Side-chain changes in a minibinder against an OsmC-like protein

The target is an OsmC-like protein from Gemmatimonadota.

Target sequence: MKLTLLAEDRVRYELTTGPLTVEAPSADTEFSPFHMLGGSLASCTFTVLASWAGNAKLDFTDLVIEVSWTFAEQPHRVGAMTIDLRWPSLPANRREAARRAANLCTVHHTLEHLPTLTTVMQDGPATAPAAAPAPASGEAA

Starting binder sequence: QTLAELYQEFLRVVAAGSPAAIEQIDVLMKKVDDLLAREVPPDDQAAMKRYDDVYFEMFGIHIRLTELRNQ

Here is the predicted structure of the unmutated complex.
């Protein structure tokens, strides 16, 4: 995945299959990196719960997932995340299984086991003509 | 087919490493859930846990294999 800052309030994400552009009035209030992190966790959790519920023949149309976070210090970072499941139609005897299913999500495992992060400074100008500057970014595959 | 037989079939599928393993495990997961619904009373938490233990072992492998194939 490649990310390009097009403007103060506009970011372009380039995936293998094509670009995705996300726009928000303010990155700090509407779609911050922490909203993307929380959204990734919520999306992964939903996918796993939906798969489990489908096999268990449980209605999940009333399932709501809320993700929240708090910061820790030294360094300033997300220190805790909470996944709140609201599922009124879920039978009480299936609540523990739902929690187990939610914890199988790969984003959940990733955050618990800390991936190695490497930042590489590349030399020279960007050489990819495929990602033409903002006015003409289309490229045939 | 019993829970134990389904689990043994799952272990054979994993050991074989077939290209069809994802689909085979999906079928086994559905069979475990069908068996749970048919055989386990709603208030029997110990029995429910035994079936869920088998299901979630299958599901963890199914998730892993699916993500690796889509990589």
């Amino acid at each position: 995945m490649k990310l390009t800052l097009l403007a103060e309030d506009r970011v372009r994400y380039e995936l293998t299959t094509g670009p995705l552009t996300v726009e928000a009035p303010s990155a700090d209030t509407e779609f911050s990196p922490f909203h993307m992190l929380g959204g990734s966790l919520a999306s992964c959790t939903f996918t796993v719960l939906a798969s489990w519920a489908g096999n268990a023949k449980l209605d999940f149309t009333d399932l709501v997932i809320e993700v929240s976070w708090t910061f820790a210090e030294q360094p300033h970072r997300v220190g805790a995340m909470t996944i709140d499941l609201r599922w009124p139609s879920l039978p009480a005897n299936r609540r523990e299984a739902a929690r187990r299913a939610a914890n199988l999500c790969t984003v959940h495992h990733t955050l618990e086991h800390l991936p190695t992060l490497t930042t590489v400074m590349q030399d020279g100008p960007a050489t990819a003509p495929a990602a033409a500057p903002a006015p003409a970014s289309g490229e045939a595959a | 087919q019993t829970l134990a037989e389904l689990y043994q079939e799952f272990l054979r599928v994993v050991a074989a490493g077939s290209p069809a393993a994802i689909e085979q495990i999906d079928v086994l997961m559905k069979k475990v859930d069908d068996l749970l619904a048919r055989e386990v009373p709603p208030d029997d938490q110990a029995a429910m846990k035994r079936y869920d233990d088998v299901y979630f072992e299958m599901f963890g492998i199914h998730i892993r294999l699916t993500e690796l194939r889509n990589q």

All structures and binding outcomes described here come from computation, and none has been measured.

Step 1 applies D34Q+D53Y+F59W to the starting binder, which is the first parent, meaning the best design so far. Binder Asp34, in helix 2, forms a salt bridge with target Lys57. In helix 3, Asp53 pairs with target Arg100, and Phe59 rests against target Val48, Ser51, Trp52 and Leu104. Predicted binding is greatly reduced, and the variant cannot be placed reliably on the target. Two negative charges with positive partners are removed while a fitted ring is enlarged, and any of these changes could be responsible.

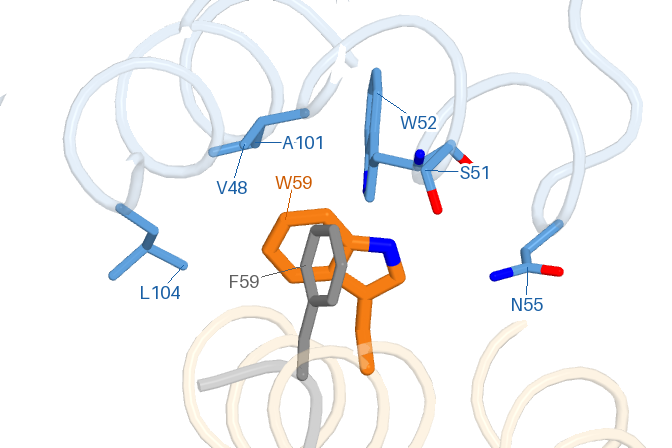
F59W beside target Val48, Ser51, Trp52 and Leu104, with the old side chain in gray, the new one in orange and target residues in blue. These views use one predicted model apiece and draw its polar contacts as dashes; only those that persist from model to model count as bonds in the text.

Step 2 is K30L+I63K+E67S. Binder Lys30 lies against target Asn55, Ile63 grazes target Val48, Leu104 and Thr106, and Glu67 packs and hydrogen-bonds with that threonine. The combination is expected to hurt. Leu30 still meets Asn55 and Lys63 reaches target Cys105, but Ser67 has no lasting contact, and binder Phe59 leaves target Ser51. Serine is probably too short to replace glutamate, and a lysine may be uncomfortable near nonpolar side chains.

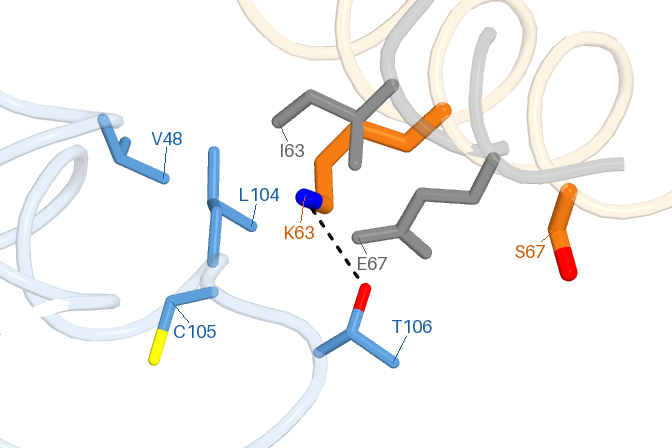
I63K and E67S near target Val48, Leu104, Cys105 and Thr106.

In step 3, L36E+Q45Y+M48S, binder Leu36 starts out brushing target Arg94, Gln45 has no regular partner, and Met48 lies against target Asn93 and Arg94. Predicted binding is reduced, with no dependable bound arrangement. Losing the long methionine and the leucine may strip nonpolar cover from the arginine's stem, though there are no modelled contacts to confirm this.

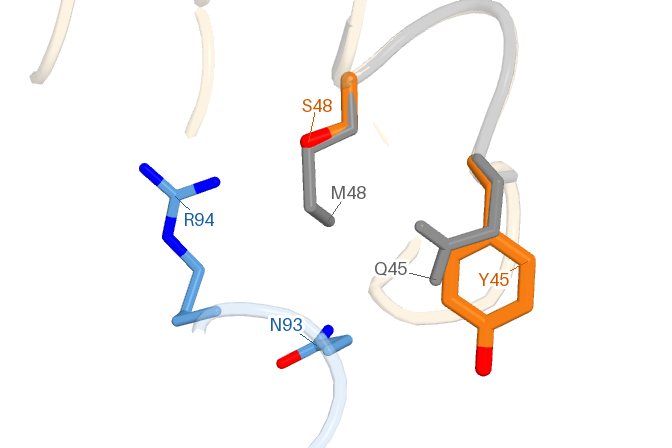
M48S and Q45Y laid onto the parent's pose, with target Asn93 and Arg94.

Step 4 combines F56V+I63M+E67Q, all in helix 3. Binder Phe56 sits among target Trp52, Ala97, Arg100, Ala101 and Leu104, Ile63 makes its glancing contacts, and Glu67 bonds to target Thr106. These mutations are expected to hurt, and the position of the binder becomes uncertain. A plausible cause is that valine cannot fill the space of a phenyl ring, and its branched shape also suits helices less well.

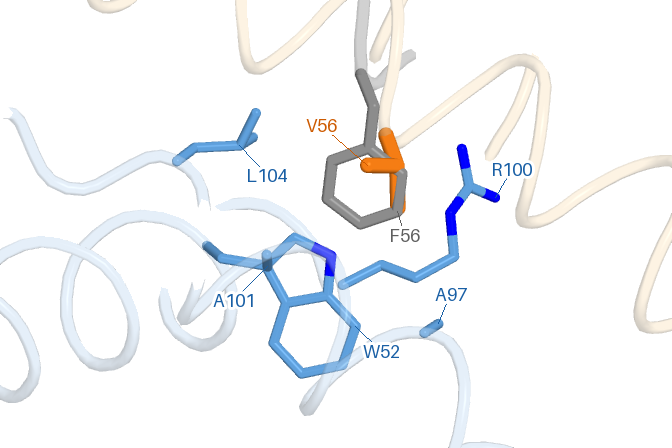
F56V among target Trp52, Ala97, Arg100, Ala101 and Leu104.

Step 5 makes D33E+K49R+I61E. Binder Asp33, in helix 2, touches target Asn55 and Ala56 and hydrogen-bonds to the alanine's backbone. Lys49 only skims target Arg100, and Ile61 has no steady contact with the target. Predicted binding is greatly improved, and this variant becomes the parent. Glu33 still lies against Asn55 and Ala56, but trades the backbone bond for a salt bridge with target Arg94. Binder Leu36 also settles against Arg94, while Lys30 leaves Asn55. Arg49 and Glu61 gain no contacts. Glutamate is one methylene longer than aspartate, and that reach is the likeliest explanation, although the three mutations are not separated.

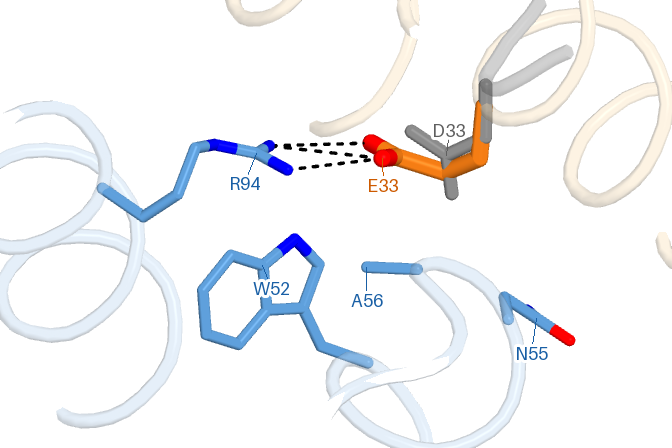
D33E with target Trp52, Asn55, Ala56 and Arg94.

Step 6 puts L36F+R49W+F59V on this new parent. Binder Leu36 rests on target Arg94, Arg49 skims target Arg100, and Phe59 covers target Val48, Ser51 and Leu104. The result is a sharp reduction in predicted binding. Phe36 keeps its contact with Arg94, Trp49 finds no partner, and Val59 retains only Leu104. The small valine probably leaves much of the ring's patch uncovered.

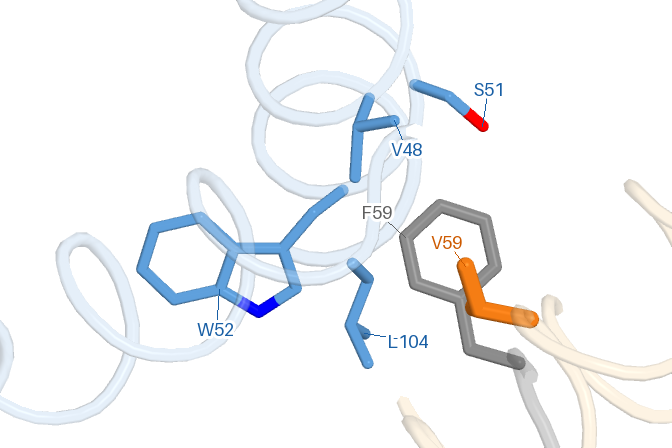
F59V with target Val48, Ser51, Trp52 and Leu104.

Step 7, F59Y+Q71E, changes the same binder ring along with the terminal Gln71, which stays clear of the target. The pair is expected to hurt. Tyr59 holds only target Val48, Glu71 remains unengaged, and binder Arg49 comes close to the like charge of target Arg100. Tyrosine adds just a hydroxyl, which may shift the ring off its patch. With a larger, a smaller and a more polar residue all appearing in poorer variants, position 59 seems to need a close fit.

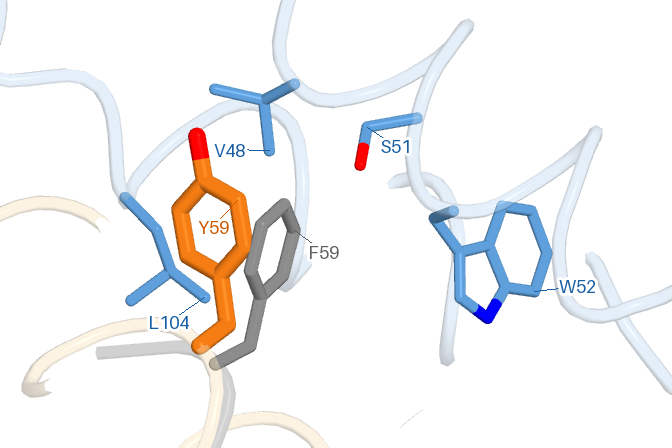
F59Y with target Val48, Ser51, Trp52 and Leu104.

Step 8 is E33N+Y55D. Binder Glu33 bridges to target Arg94, and Tyr55, in helix 3, lies against target Trp52 and Asn55, with a hydrogen bond to the asparagine. Predicted binding is much reduced. Asn33 still touches target Asn55 and Ala56 but has no salt bridge, and Asp55 hardly reaches Trp52. Among other shifts, binder Phe56 loses target Trp52, Ala97 and Ala101. This suggests that the tyrosine may help seat the neighboring ring as well as making contacts of its own.

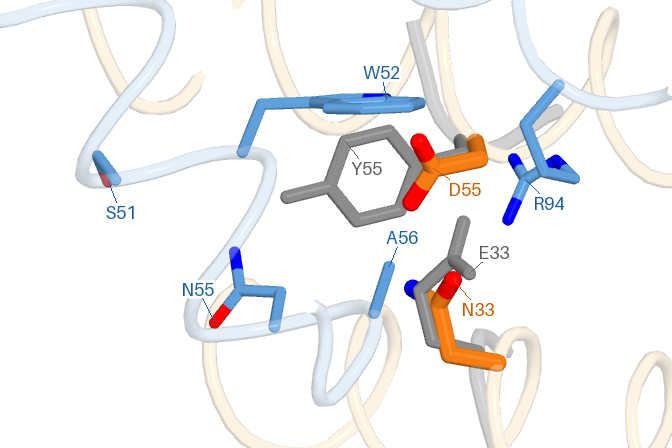
E33N and Y55D with target Trp52, Asn55, Ala56 and Arg94.

Step 9 brings M29F+D34E+D52E. Binder Met29 grazes target Asn55, Asp34 pairs with target Lys57, and Asp52, in helix 3, pairs with target Arg94. Together they are expected to hurt considerably. Phe29 now rests on Asn55, and Glu52 keeps its bridge while adding target Ala97, but Glu34 loses Lys57. Despite some gains elsewhere, binder Glu33 and Tyr55 stop packing against Asn55, and Leu36 leaves Arg94. Lengthening an acid evidently has no general value, and the new ring may also crowd its neighbors.

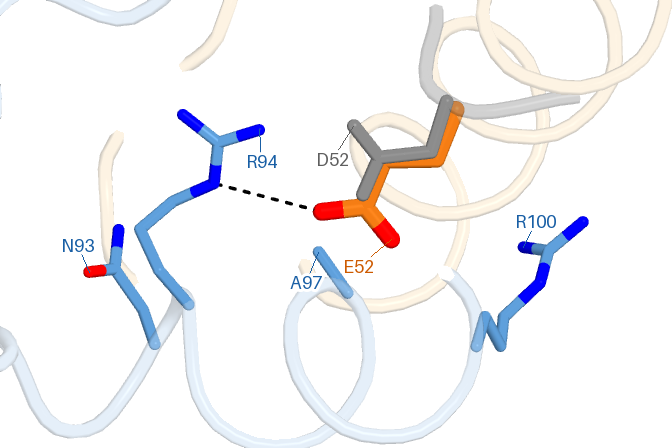
D52E with target Asn93, Arg94, Ala97 and Arg100.

Step 10 is M29L+T66V. Binder Met29, in helix 2, has only its light touch on target Asn55, and Thr66, in helix 3, has no lasting target contact. Predicted binding is improved, and both mutations are carried forward. Leu29 touches just as lightly and Val66 stays out of the interface, but binder Lys30 gains a hydrogen bond to Asn55. The mutated residues' own contacts do not explain the gain, which may come from a subtle adjustment of the helices.

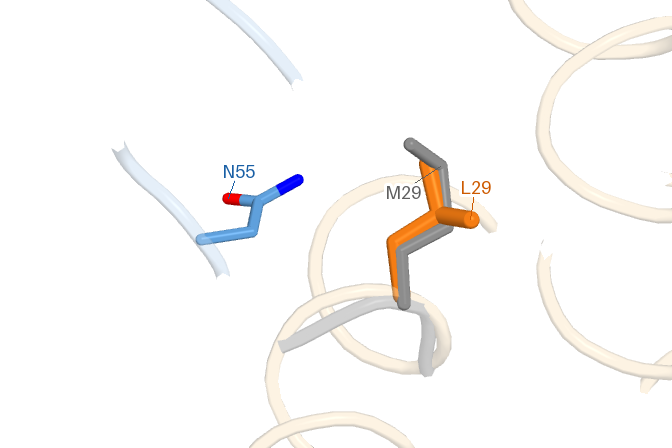
M29L beside target Asn55.

Step 11 tries E33L+D52N+I63N. In the current parent, binder Glu33 hydrogen-bonds to target Trp52 and lies against target Asn55 and Ala56, and both it and Asp52 bridge to target Arg94. Ile63 skims target Val48, Leu104 and Thr106. Predicted binding is severely reduced, and no trustworthy complex emerges. Arg94 is deprived of both acidic partners at once, which is a likely contributor.

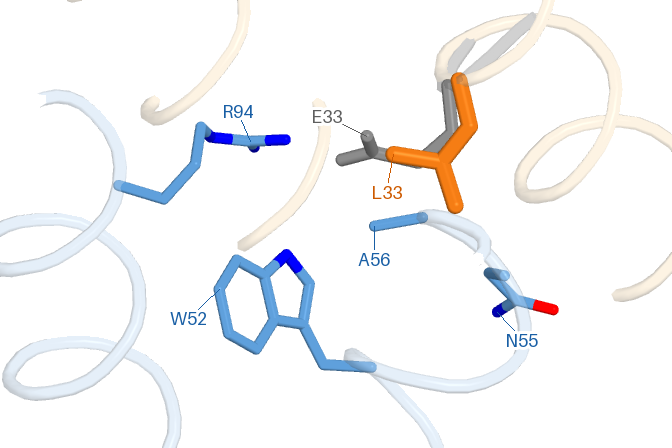
E33L laid onto the parent's pose, with target Trp52, Asn55, Ala56 and Arg94.

Step 12, R49W+G60L+E67N, changes helix 3, where binder Arg49 skims target Arg100, Gly60 just meets target Leu104, and Glu67 bonds to target Thr106. This set is expected to hurt a great deal, and the binder's placement is again unresolved. Leucine may not fit where glycine faces the target, and asparagine may fall short of Thr106, but neither idea can be checked against contacts.

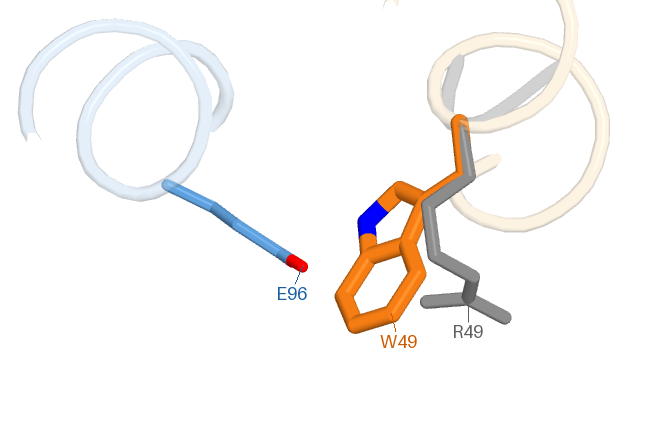
R49W laid onto the parent's pose, with target Glu96.

Step 13 is K30E+L36A+P42N. Binder Lys30 hydrogen-bonds to target Asn55, Leu36 rests on target Arg94, and the backbone of Pro42, in a loop, bonds to target Asn93. A large reduction in predicted binding follows. Asn42 keeps the backbone bond, but Glu30 only brushes target Lys57, and Ala36 is out of contact. Binder Met48 also leaves Arg94, while Glu33 and Tyr55 lose their packing against Asn55. The support around both target residues appears to loosen.

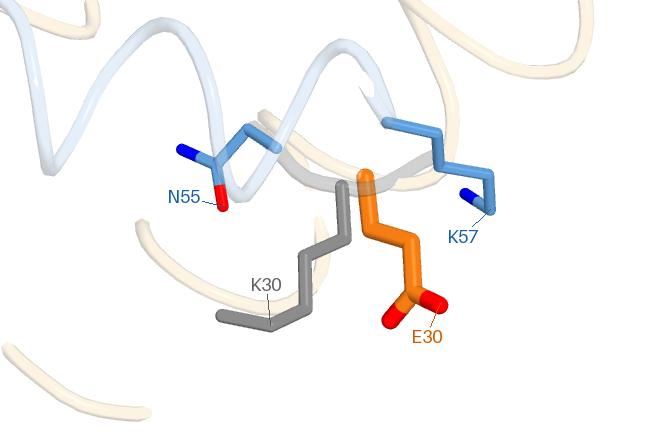
K30E with target Asn55 and Lys57.

Step 14 pairs D52E+F56Q. Binder Asp52 bridges to target Arg94, and Phe56 occupies the site lined by target Trp52, Ala97, Arg100, Ala101 and Leu104. Predicted binding is strongly reduced. Glu52 keeps the bridge and touches Ala97, while binder Leu36 leaves Arg94. Gln56 stays against Leu104 and hydrogen-bonds to both the side chain and backbone of Arg100, yet loses Trp52 and the alanines. New hydrogen bonds probably cannot repay the loss of a buried ring, since polar groups already bond well with water.

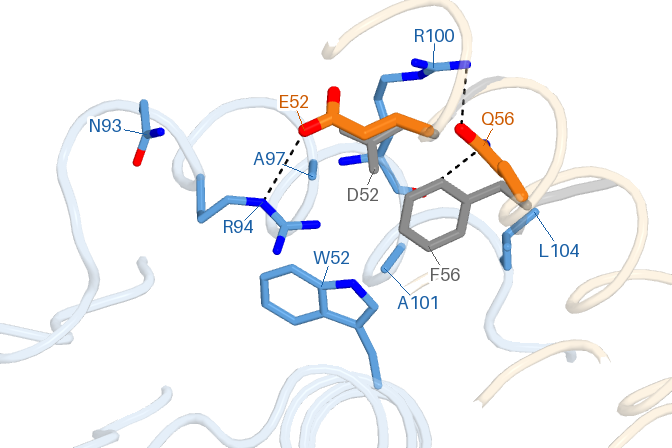
F56Q and D52E with target Trp52, Arg94, Ala97, Arg100, Ala101 and Leu104.

In step 15, K30H+G60F, the old binder residues are Lys30, bonded to target Asn55, and Gly60, lightly touching target Leu104. The mutations are expected to hurt badly. His30 keeps the hydrogen bond and packs against Asn55, and Phe60 reaches target His109. These contacts do not account for the loss. One possibility, consistent with G60L, is that bulk at position 60 hinders the close approach of helix 3.

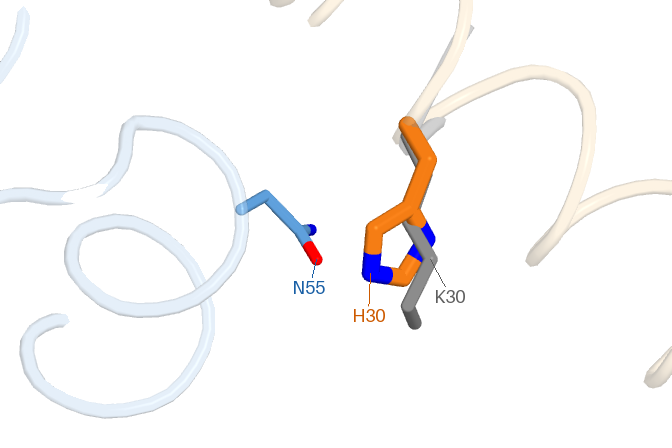
K30H beside target Asn55.

Step 16 makes E33L+D52N, as in step 11 but retaining binder Ile63. Both original acids bridge to target Arg94. Predicted binding is greatly reduced, although this time a complex can be modelled. Leu33 still lies against target Asn55 and Ala56, while Asn52 merely grazes target Ala97 and Arg100. Both bridges disappear, as do the bond to target Trp52 and the contacts of binder Lys30 and Leu36. Asparagine nearly matches aspartate in shape, so the charge seems to be what Arg94 needs.

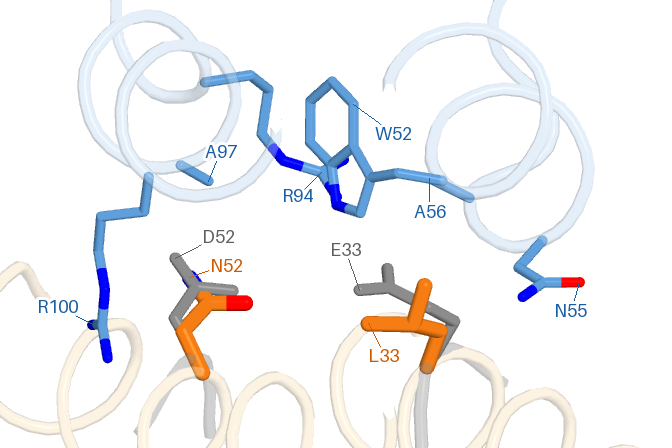
E33L and D52N with target Trp52, Asn55, Ala56, Arg94, Ala97 and Arg100.

Step 17 is D52E+D53R+E67Y. These three binder acids engage target Arg94, Arg100 and Thr106, respectively. The change is expected to hurt substantially. Glu52 preserves its bridge and adds target Ala97, but neither Arg53 nor Tyr67 holds a contact. Reversing the charge opposite Arg100 probably turns attraction into repulsion, and the bond to Thr106 is lost as well.

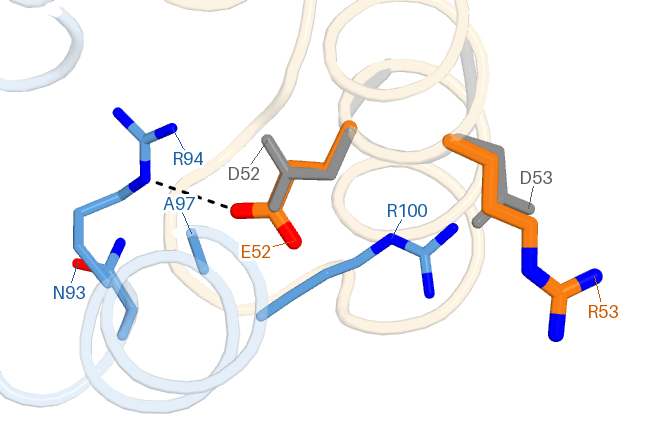
D52E and D53R with target Asn93, Arg94, Ala97 and Arg100.

Step 18, E33L+D53G, replaces binder Glu33, a partner of target Arg94, and Asp53, the partner of target Arg100. Predicted binding is reduced. Leu33 keeps only its packing against target Asn55 and Ala56, Gly53 scarcely meets Arg100, and binder Lys30, Leu36 and Tyr55 each lose contact. The penalty is milder than in step 16, perhaps because binder Asp52 remains to pair with Arg94 and Arg49 forms a new salt bridge with target Glu96.

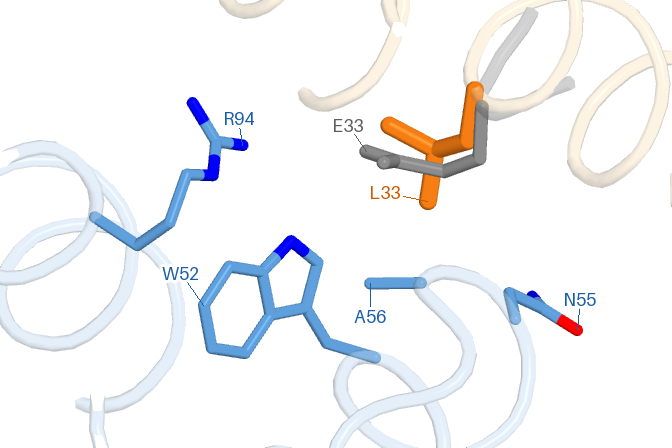
E33L with target Trp52, Asn55, Ala56 and Arg94.

Step 19, L29M+E33D, restores two starting residues. Binder Leu29 grazes target Asn55, while Glu33 reaches target Trp52, Asn55, Ala56 and Arg94. Predicted binding is much reduced. Met29 touches as lightly as before, and Asp33 returns to the backbone of Ala56, giving up Trp52 and Arg94. Binder Lys30 and Leu36 lose their contacts too. The charge at position 33 is unchanged, so this supports the importance of reach, though the reversal at position 29 may share the blame.

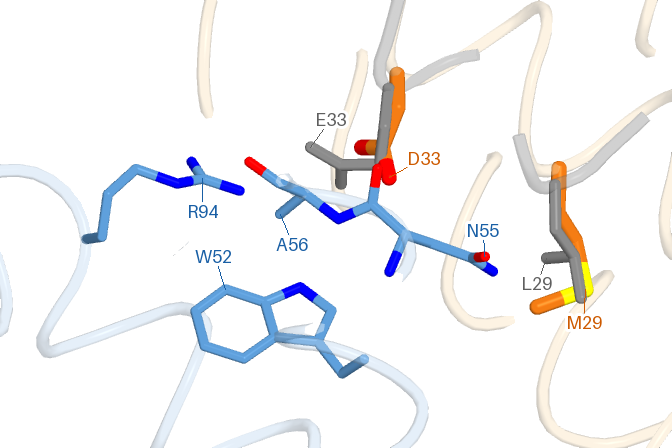
E33D and L29M with target Trp52, Asn55, Ala56 and Arg94.

The best design overall is the parent made in step 10, carrying M29L+D33E+K49R+I61E+T66V. Its predicted binding is greatly improved over the start, and its interface is modelled with confidence.

Final binder sequence: QTLAELYQEFLRVVAAGSPAAIEQIDVLLKKVEDLLAREVPPDDQAAMRRYDDVYFEMFGEHIRLVELRNQ

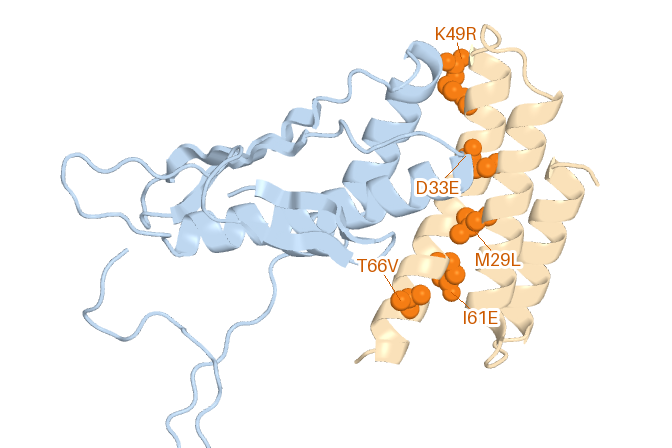
The whole final complex, with the target in pale blue, the binder in pale orange and side chains that differ from the start as orange spheres.

Every step changes several residues, so the preferences at individual positions remain inferences. The predictions favor an aromatic center on binder helix 3: Phe56 among target Trp52, Ala97, Arg100, Ala101 and Leu104, Phe59 over target Val48, Ser51, Trp52 and Leu104, and Tyr55 against target Trp52 and Asn55. Around it they favor acids of the appropriate length, with binder Glu33 and Asp52 sharing target Arg94, Asp53 facing target Arg100, Asp34 facing target Lys57, and Glu67 bonding to target Thr106. Binder Leu36 and Met48 add nonpolar packing against Arg94, while Lys30 bonds to target Asn55 and the Pro42 backbone to target Asn93.

The predictions argue against resizing the central rings or making them more polar, adding bulk at binder Gly60, shortening Glu33, and removing or reversing the charges opposite the target's arginines. They favor keeping this fitted arrangement intact over adding contacts at its expense.